Shaping an antibody against BlaI

The target is BlaI, a bacterial transcriptional regulator, and the binder is an antibody Fv.

Target sequence: MTPVPRIRLGKLEMAVLEHLWSVRFADAKAVHSIIGTQRGITLNTIQSTLERLHDKGLLSRGKISHAYIYVPKLQREQLMGRIIEDVMTAFSDGKSQPMLSAFVDFAARVDERNLERLERLIAARREAQEPKP

Starting design: VH: QVKLVQSGAEVKKPGASVKVSCKASGYTITDFVTAWVRQAPGQGLEWIGEINLEQGTINYAQKFQGRATMTADTSTSTVYMELSSLRSEDTAVYYCARWSYSVVGLDVWGQGTTVTVSS VL: DIQMTQSPSSLSASVGDRVTITCQASQDVHKFLNWYQQKPGKAPKLLIYYADTLDSGVPSRFSGSGSGTDYTFTISSLQPEDIATYYCQQAGYKTLTFGGGTKVEIK

Modelled complex:
């Protein structure tokens, strides 16, 4: 049995989750009207996608009147942190430098300004941990 | 019983700041969202923003972004809203209210805090 | 932000009359539309949520309906204690938006 990353998301699952981060909550009809109709996806497929996200622990759900409503359990940044942790755990061999090098290279390929952003984040974290005079 | 009790009325000069408190009892503030809504004299309700302590998020209406600050002290079950750079048009009654996902609405309201901004 | 257009801004009716208030959203709010009652000098009180569901303890003479962008609040038989200002509120998006309110009076 190979280790499997704890969180695996398909294209539709990501699209649904991105929508839920942009609203307070949604029921299946609301998600379908925004995502599904333009893509030719049925209400039933949207409904099962919401249930899969709930089963993966990414959504909470409640019942109101005759419909389930869904709310994200994690914000975008929290999910990104969980995915990064899962990847680093799966490829950990006790050495962090190769993973850090790969991350920096990836960040620079996405947007060269990310190098400056990383420097600012590192500096801010170091400042927060230093005792004040 | 579930209750929200707000701090007392405030009189401020233009350019000052005001900080209104909202003490919750009968529930755990980290399980709900606390919203702030104001009402100028003779006017309607205006949502200022909210703090979600479970998710660690704060949302402000665009109009108040940069002027409103929301914080909480979970040890005293109290939520705060601070509004800076006050103007006369900020004169209003300020309400805190609990957002409940079970009714998807603001189901418990504080008594309101009158803030008057005058020279 | 979602604009909420509520009408009328005020109305006057007799005891026993049917009262209807409308609320139009600038975009689909998917039935995440609430109605609040505010009596003079008091905080608002939630009456109806999810367009048509009465909150606990709310009298059955109050009702709501609608979908999409168009919503209606009805008092089937106006009572003296219903003198208040009524607000719709969309709750489907991250920002919450109230309608302008409808002041209801007894003539």
């Amino acid at each position: 049995m190979t280790p499997v990353p704890r969180i695996r998301l398909g294209k539709l699952e990501m699209a649904v989750l991105e929508h839920l981060w942009s609203v307070r909550f949604a029921d299946a009809k609301a998600v379908h009207s925004i995502i599904g109709t333009q893509r030719g996806i049925t209400l039933n497929t949207i409904q099962s996608t919401l249930e899969r996200l709930h089963d993966k622990g990414l959504l909470s759900r409640g019942k109101i009147s005759h419909a389930y409503i869904y709310v994200p359990k994690l914000q975008r940044e929290q999910l990104m942190g969980r995915i990064i942790e899962d990847v680093m755990t799966a490829f950990s061999d006790g050495k962090s430098q190769p993973m850090l090098s790969a991350f920096v290279d990836f960040a620079a390929r996405v947007d060269e300004r990310n190098l400056e952003r990383l420097e600012r984040l590192i500096a801010a974290r170091r400042e927060a941990q230093e005792p004040k005079p | 019983q579930v209750k929200l009790v707000q701090s007392g009325a405030e009189v401020k000069k233009p350019g000052a700041s005001v900080k209104v408190s909202c003490k919750a009892s009968g529930y755990t503030i980290t399980d709900f969202v606390t919203a702030w809504v104001r009402q100028a004299p003779g006017q309607g309700l205006e949502w200022i923003g909210e703090i979600n302590l479970e998710q660690g998020t704060i949302n402000y209406a665009q109009k108040f972004q940069g002027r409103a600050t929301m914080t909480a002290d979970t040890s005293t079950s109290t939520v705060y809203m601070e509004l800076s750079s006050l103007r006369s048009e900020d004169t209003a009654v300020y309400y805190c209210a609990r957002w409940s996902y079970s009714v998807v609405g603001l189901d418990v309201w504080g008594q309101g805090t009158t803030v008057t901004v005058s020279s | 932000d979602i604009q909420m257009t509520q009408s009328p801004s005020s109305l006057s009716a007799s005891v026993g009359d049917r009262v209807t208030i409308t609320c139009q959203a600038s975009q689909d709010v998917h039935k995440f539309l609430n109605w609040y009652q505010q009596k003079p000098g008091k905080a608002p009180k939630l009456l109806i949520y999810y367009a048509d569901t009465l909150d606990s303890g709310v009298p059955s003479r109050f009702s709501g309906s609608g979908s999409g962008t168009d919503y209606t609040f009805t008092i089937s038989s106006l009572q003296p204690e219903d003198i208040a200002t009524y607000y719709c509120q969309q709750a489907g998006y991250k920002t919450l938006t109230f309608g302008g309110g409808t002041k209801v009076e007894i003539k």

The site combines a target loop, Val23 to Asp27, with strand residues including Ile64, Ile69 and Val71, and a further loop around Gln75. Binder residues carry a VH or VL label, target residues carry none, and numbering is sequential along each chain. All structures and outcomes here are computed rather than measured, so every effect on binding is a prediction. The baseline is the best design so far, initially the starting one.

Problem: VH Glu50 forms a salt bridge with Arg24, VH Trp99 lies against Arg24 and Phe25, and VL Ala91 grazes both. What do VH Glu50Gln, VH Trp99Val and VL Ala91Asp do together?

Solution: The calculation disfavors them and finds no reliable binding mode. Neutralizing the arginine's partner may hurt, but the substitutions cannot be separated.

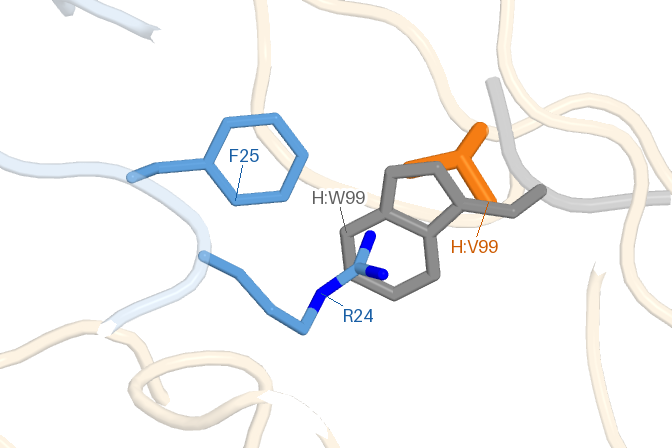
VH Trp99Val beside Arg24 and Phe25, with the old side chain gray, the new orange and target residues blue. Only one of the repeated predictions is pictured each time, with dashes for its possible hydrogen bonds; some don't hold up in repeat predictions, and the text doesn't count them.

Problem: VL Lys94 touches Val23 and hydrogen-bonds to the Trp21 backbone and, through its own backbone, to Arg24. How does VL Lys94Pro fare?

Solution: The calculation is indifferent, so the baseline stays. Proline loses the Trp21 bond but keeps the other contacts and adds Ser22, suggesting that the lysine side chain is dispensable.

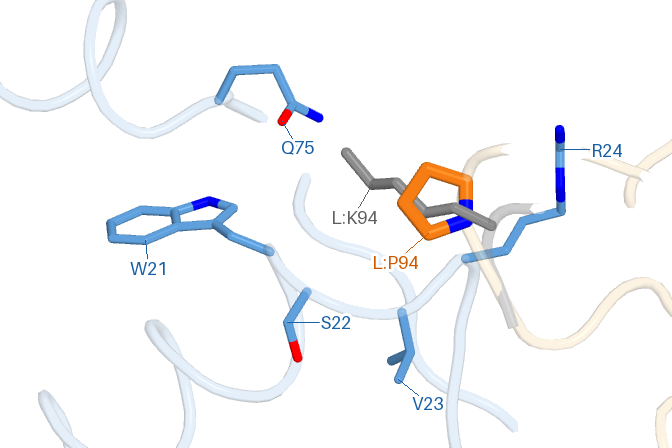
VL Lys94Pro with Trp21, Ser22, Val23 and Arg24.

Problem: VH Glu50 pairs with Arg24, VH Ser102 skims Ile64, and VL His30 meets Ala30. What follows from VH Glu50Phe, VH Ser102Arg and VL His30Phe?

Solution: This design is disfavored, and its placement is uncertain. Phenylalanine cannot form the salt bridge, though either other substitution could also contribute.

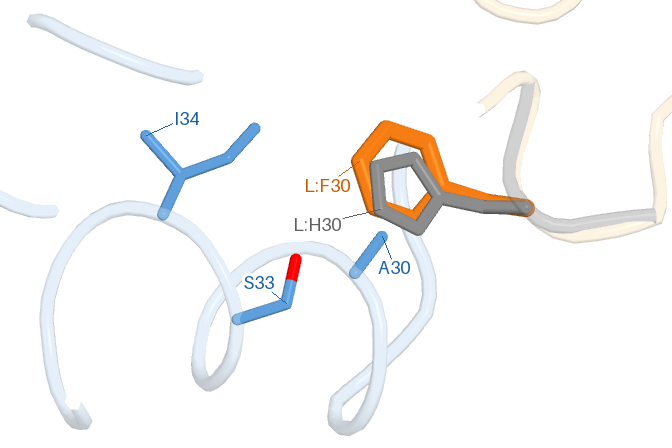
VL His30Phe, overlaid on the baseline pose, near Ala30, Ser33 and Ile34.

Problem: VH Tyr101 rests against Phe25 and Val71. What about VH Tyr101Trp?

Solution: It is neither favored nor disfavored. Tryptophan touches the same residues, so its larger ring apparently adds little.

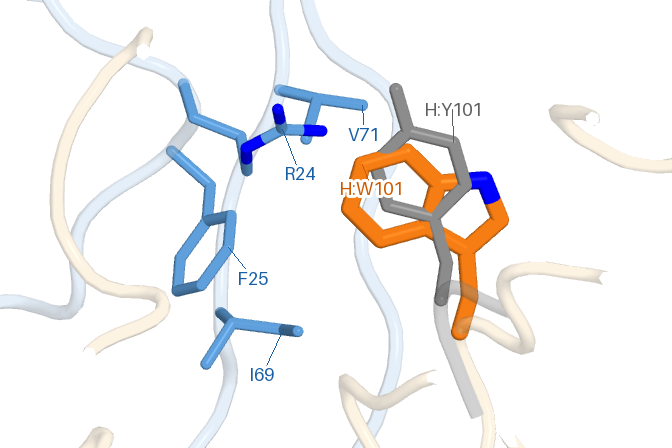
VH Tyr101Trp beside Phe25 and Val71.

Problem: With VH Tyr101 on Phe25 and Val71, and VL Leu96 on Arg24, how do VH Tyr101Asn and VL Leu96Phe compare?

Solution: They come out level with the baseline, which stays. Phenylalanine still meets Arg24, while asparagine makes no lasting contact, hinting that VH 101 needs no ring.

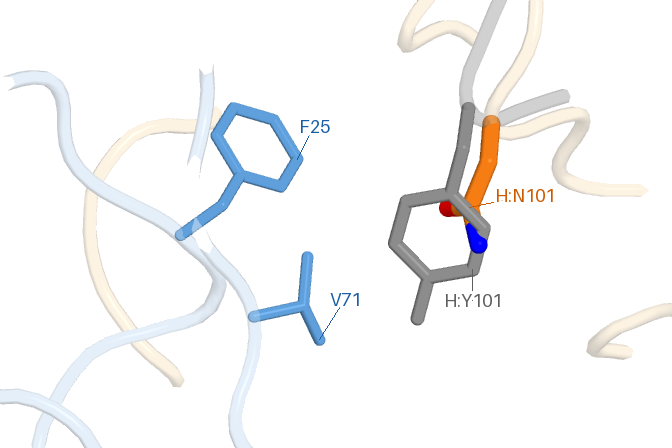
VH Tyr101Asn with Phe25 and Val71.

Problem: VH Val104 touches Phe25 and Ile64, and VL Leu96 touches Arg24. What happens with VH Val104Asn and VL Leu96Tyr?

Solution: The pair is disfavored, with no dependable complex modeled. A polar amide may suit that hydrophobic patch poorly, or tyrosine may crowd Arg24.

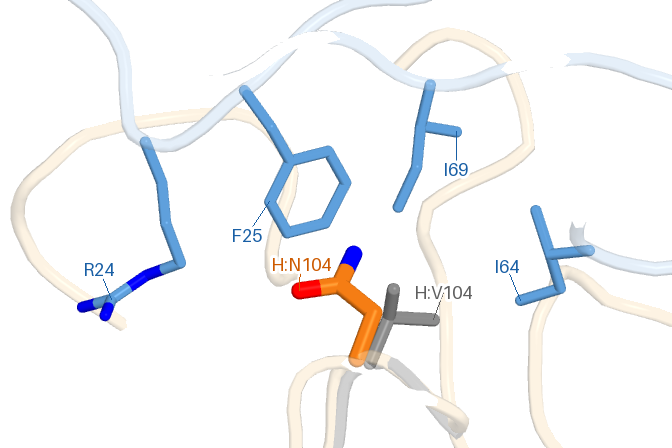
VH Val104Asn, overlaid on the baseline pose, near Phe25, Ile64 and Ile69.

Problem: VH Trp99 contacts Arg24 and Phe25, while VL Phe32 covers Phe25, Ala26, Asp27 and Ile69. What comes of VH Trp99Gln with VL Phe32Glu?

Solution: The calculation disfavors the design and cannot place it securely. Both rings give way to polar groups, and glutamate may also repel Asp27.

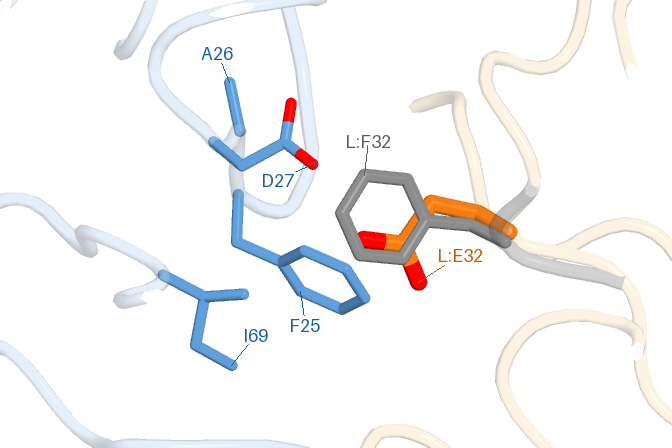
VL Phe32Glu, overlaid on the baseline pose, with Phe25, Ala26, Asp27 and Ile69.

Problem: VH Tyr101 meets Phe25 and Val71, and VL Gly92 only brushes Val23, Arg24 and Phe25. What do VH Tyr101Asn and VL Gly92His bring?

Solution: They are strongly favored and become the baseline. Histidine nestles against Val23 and Ala26, hydrogen-bonds to the Phe25 backbone and pairs backbone to backbone with Arg24. Asparagine touches Phe25. Since VH Tyr101Asn appeared earlier in a neutral design, this grip on the loop probably explains the gain, though histidine is not tested alone.

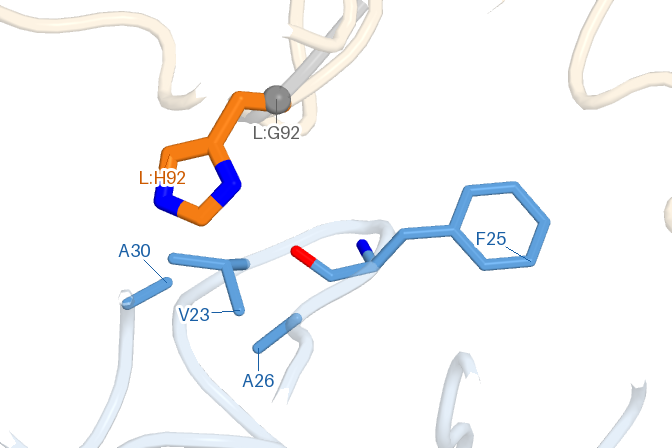
VL Gly92His with Val23, Phe25, Ala26 and Ala30.

Problem: VL Tyr50 hydrogen-bonds to Asp27 and lies on Ile64 and Ile69, while VL Leu96 meets Arg24. What is the effect of VL Tyr50Phe and VL Leu96Trp?

Solution: The calculation strongly disfavors them. Phenylalanine keeps both isoleucines but lacks the hydroxyl for Asp27. Tryptophan touches Arg24, which VH Trp99 no longer reaches. The lost bond, crowding or both could be responsible.

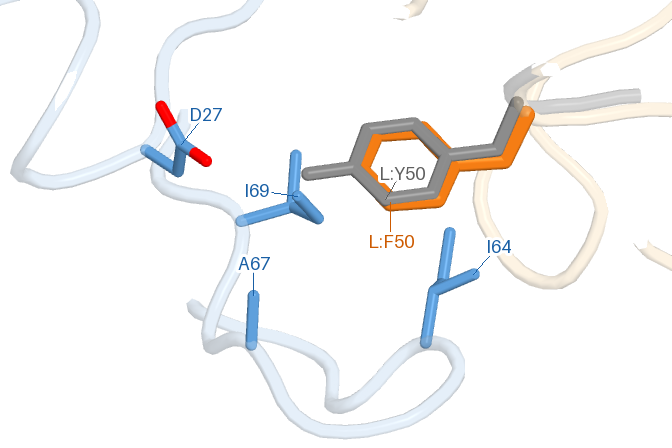
VL Tyr50Phe with Asp27, Ile64 and Ile69.

Problem: VL Leu96 sits against Arg24. How does VL Leu96Ile fare alone?

Solution: It is favored and carried forward. Isoleucine hardly reaches Arg24, but VL Ala91 now meets Phe25, VL Phe32 regains Asp27, and VH Gln55 bonds to the Lys73 backbone. Other contacts lapse, including that of VH Asn101 with Phe25, so a subtle resettling is only a tentative explanation.

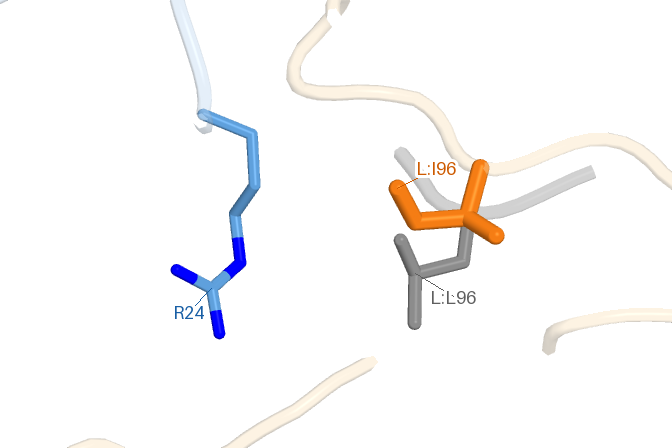
VL Leu96Ile beside Arg24.

Problem: VH Ser102 skims Ile64, VL Tyr49 leans on it, and VL Ala91 touches Phe25. What about VH Ser102Gly, VL Tyr49Ser and VL Ala91Arg?

Solution: Together they are heavily disfavored, leaving the binding mode unresolved. Serine may uncover Ile64, and arginine may be too large and too positive near Arg24.

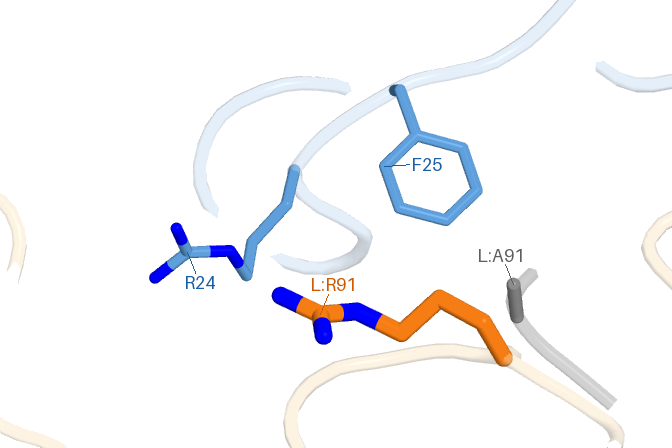
VL Ala91Arg with Arg24 and Phe25.

Problem: VH Gln55 hydrogen-bonds to Gln75 and the backbones of Pro72 and Lys73. VL Lys94 bonds to Trp21 and touches Ser22 and Val23. What do VH Gln55His and VL Lys94Pro do?

Solution: This pairing is strongly disfavored. Histidine touches Lys73 and Gln75 but forms none of glutamine's bonds. Proline keeps Ser22 and Val23 and was neutral alone, making histidine the likelier cause.

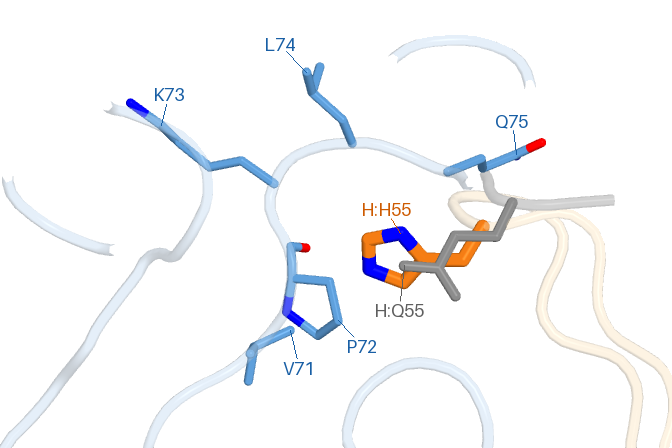
VH Gln55His near Pro72, Lys73 and Gln75, with the old binder overlaid on the new pose.

Problem: VH Gln55 and VL Lys94 hold those same contacts, and VH Trp99 lies on Arg24 and Phe25. How do VH Gln55Tyr, VH Trp99Leu and VL Lys94Pro perform?

Solution: The calculation favors them, and all join the baseline. Tyrosine hydrogen-bonds to the Pro72 backbone and lies against Pro72 and Gln75, perhaps offering a reach that histidine lacks. Leucine keeps Phe25, proline touches Val23 and bonds through its backbone to Arg24, and VL Ile96 now contacts Arg24. No single substitution can take the credit.

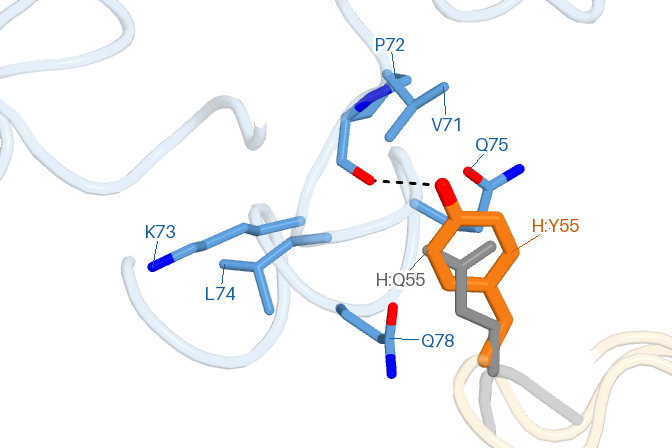
VH Gln55Tyr with Pro72, Lys73 and Gln75.

Problem: VL Tyr50 bonds to Asp27 and touches Ile64, Ala67 and Ile69, while VL Ile96 meets Arg24. What results from VL Tyr50Phe with VL Ile96Phe?

Solution: The design is sharply disfavored. VL Phe50 loses Asp27 and Ala67, while VL Phe96 still meets Arg24. Phenylalanine at VL 96 was tolerated earlier, so suspicion falls on the missing hydroxyl.

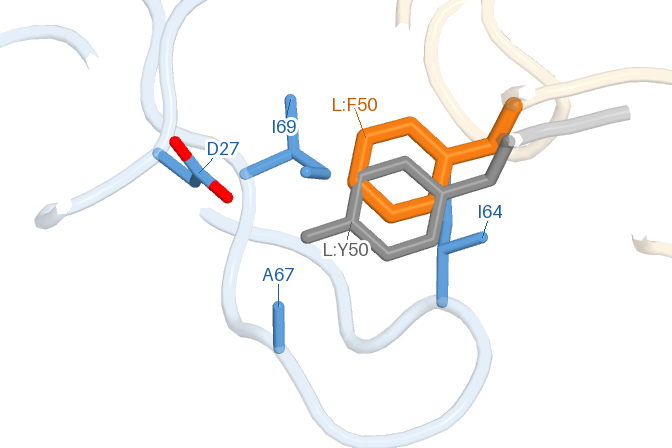
VL Tyr50Phe with Asp27, Ile64, Ala67 and Ile69.

Problem: VL Pro94 touches Val23 and makes a backbone bond to Arg24. What does the reversal VL Pro94Lys do?

Solution: The calculation shows no preference, and proline stays. Lysine restores the Trp21 bond to no evident benefit, suggesting that the earlier gain came from VH Tyr55, VH Leu99 or both.

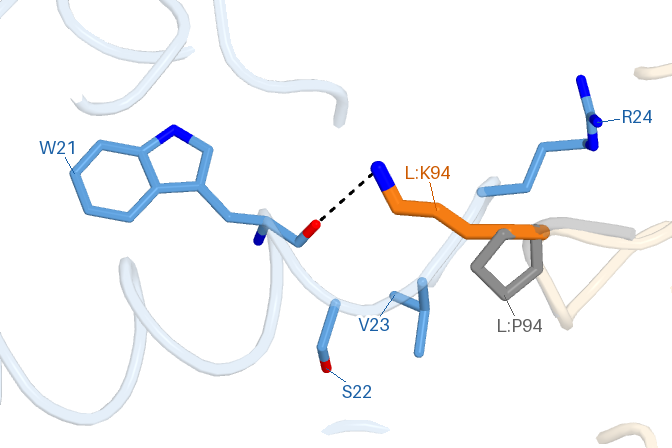
VL Pro94Lys with Trp21, Ser22, Val23 and Arg24.

Problem: VL Phe32 spans Phe25, Ala26, Asp27 and Ile69. What happens with VL Phe32Pro?

Solution: It is strongly disfavored on its own, and no trustworthy pose emerges. Proline probably cannot cover that surface and may distort the binder's loop.

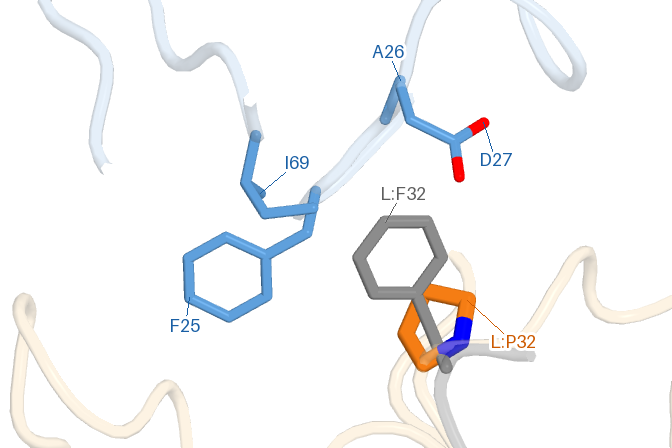
VL Phe32Pro, overlaid on the baseline pose, with Phe25, Ala26, Asp27 and Ile69.

Problem: VH Asn101 touches Phe25, VH Ser102 grazes Ile64, and VL Phe32 spans the same patch as before. What about VH Asn101Ser, VH Ser102Gly and VL Phe32Pro?

Solution: The calculation strongly disfavors these too, with the placement again uncertain. The proline alone could account for this, so little is learned about the VH substitutions.

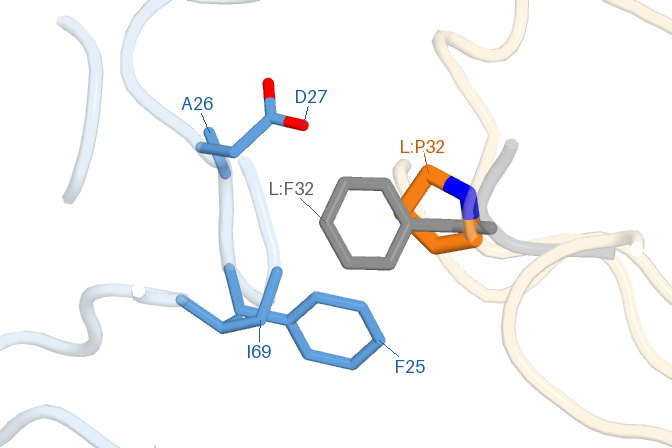
VL Phe32Pro beside Phe25, Ala26, Asp27 and Ile69.

The best design carries VH Gln55Tyr, VH Trp99Leu, VH Tyr101Asn, VL Gly92His, VL Lys94Pro and VL Leu96Ile. It is strongly favored over the start, and its interface is predicted with confidence.

Final design: VH: QVKLVQSGAEVKKPGASVKVSCKASGYTITDFVTAWVRQAPGQGLEWIGEINLEYGTINYAQKFQGRATMTADTSTSTVYMELSSLRSEDTAVYYCARLSNSVVGLDVWGQGTTVTVSS VL: DIQMTQSPSSLSASVGDRVTITCQASQDVHKFLNWYQQKPGKAPKLLIYYADTLDSGVPSRFSGSGSGTDYTFTISSLQPEDIATYYCQQAHYPTITFGGGTKVEIK

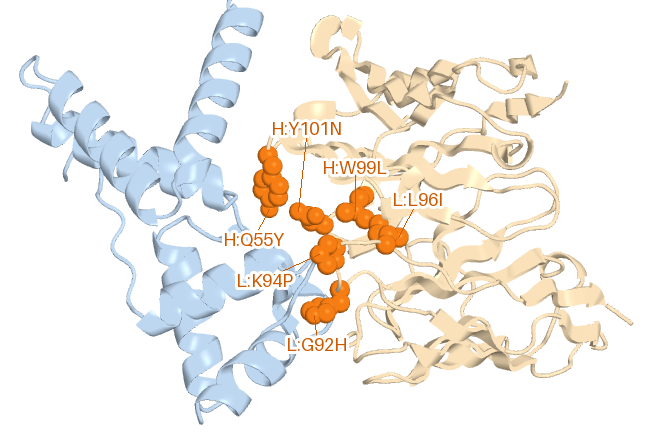
The final complex, with the target pale blue, the binder pale orange and changed side chains as orange spheres.

The predictions favor a close fit around the target's Val23 to Asp27 loop: histidine at VL 92 to bond with its backbone, an aromatic ring at VL 32 to cover it, and tyrosine at VL 50 to bond with Asp27 while lying on Ile64 and Ile69. Near Arg24, they favor isoleucine over leucine at VL 96 and support keeping the acid at VH 50. The best design also places hydrophobic VH Leu99 and VH Val104 against Phe25, and VH Tyr55 against Pro72 and Gln75. VL 94 and VH 101 appear tolerant.

The clearest substitution to avoid is proline at VL 32. On evidence from combined substitutions only, the predictions also argue against removing the VL 50 hydroxyl or the VH 50 charge, histidine at VH 55, charges at VL 32 or VL 91, and polar residues at VH 99 or VH 104.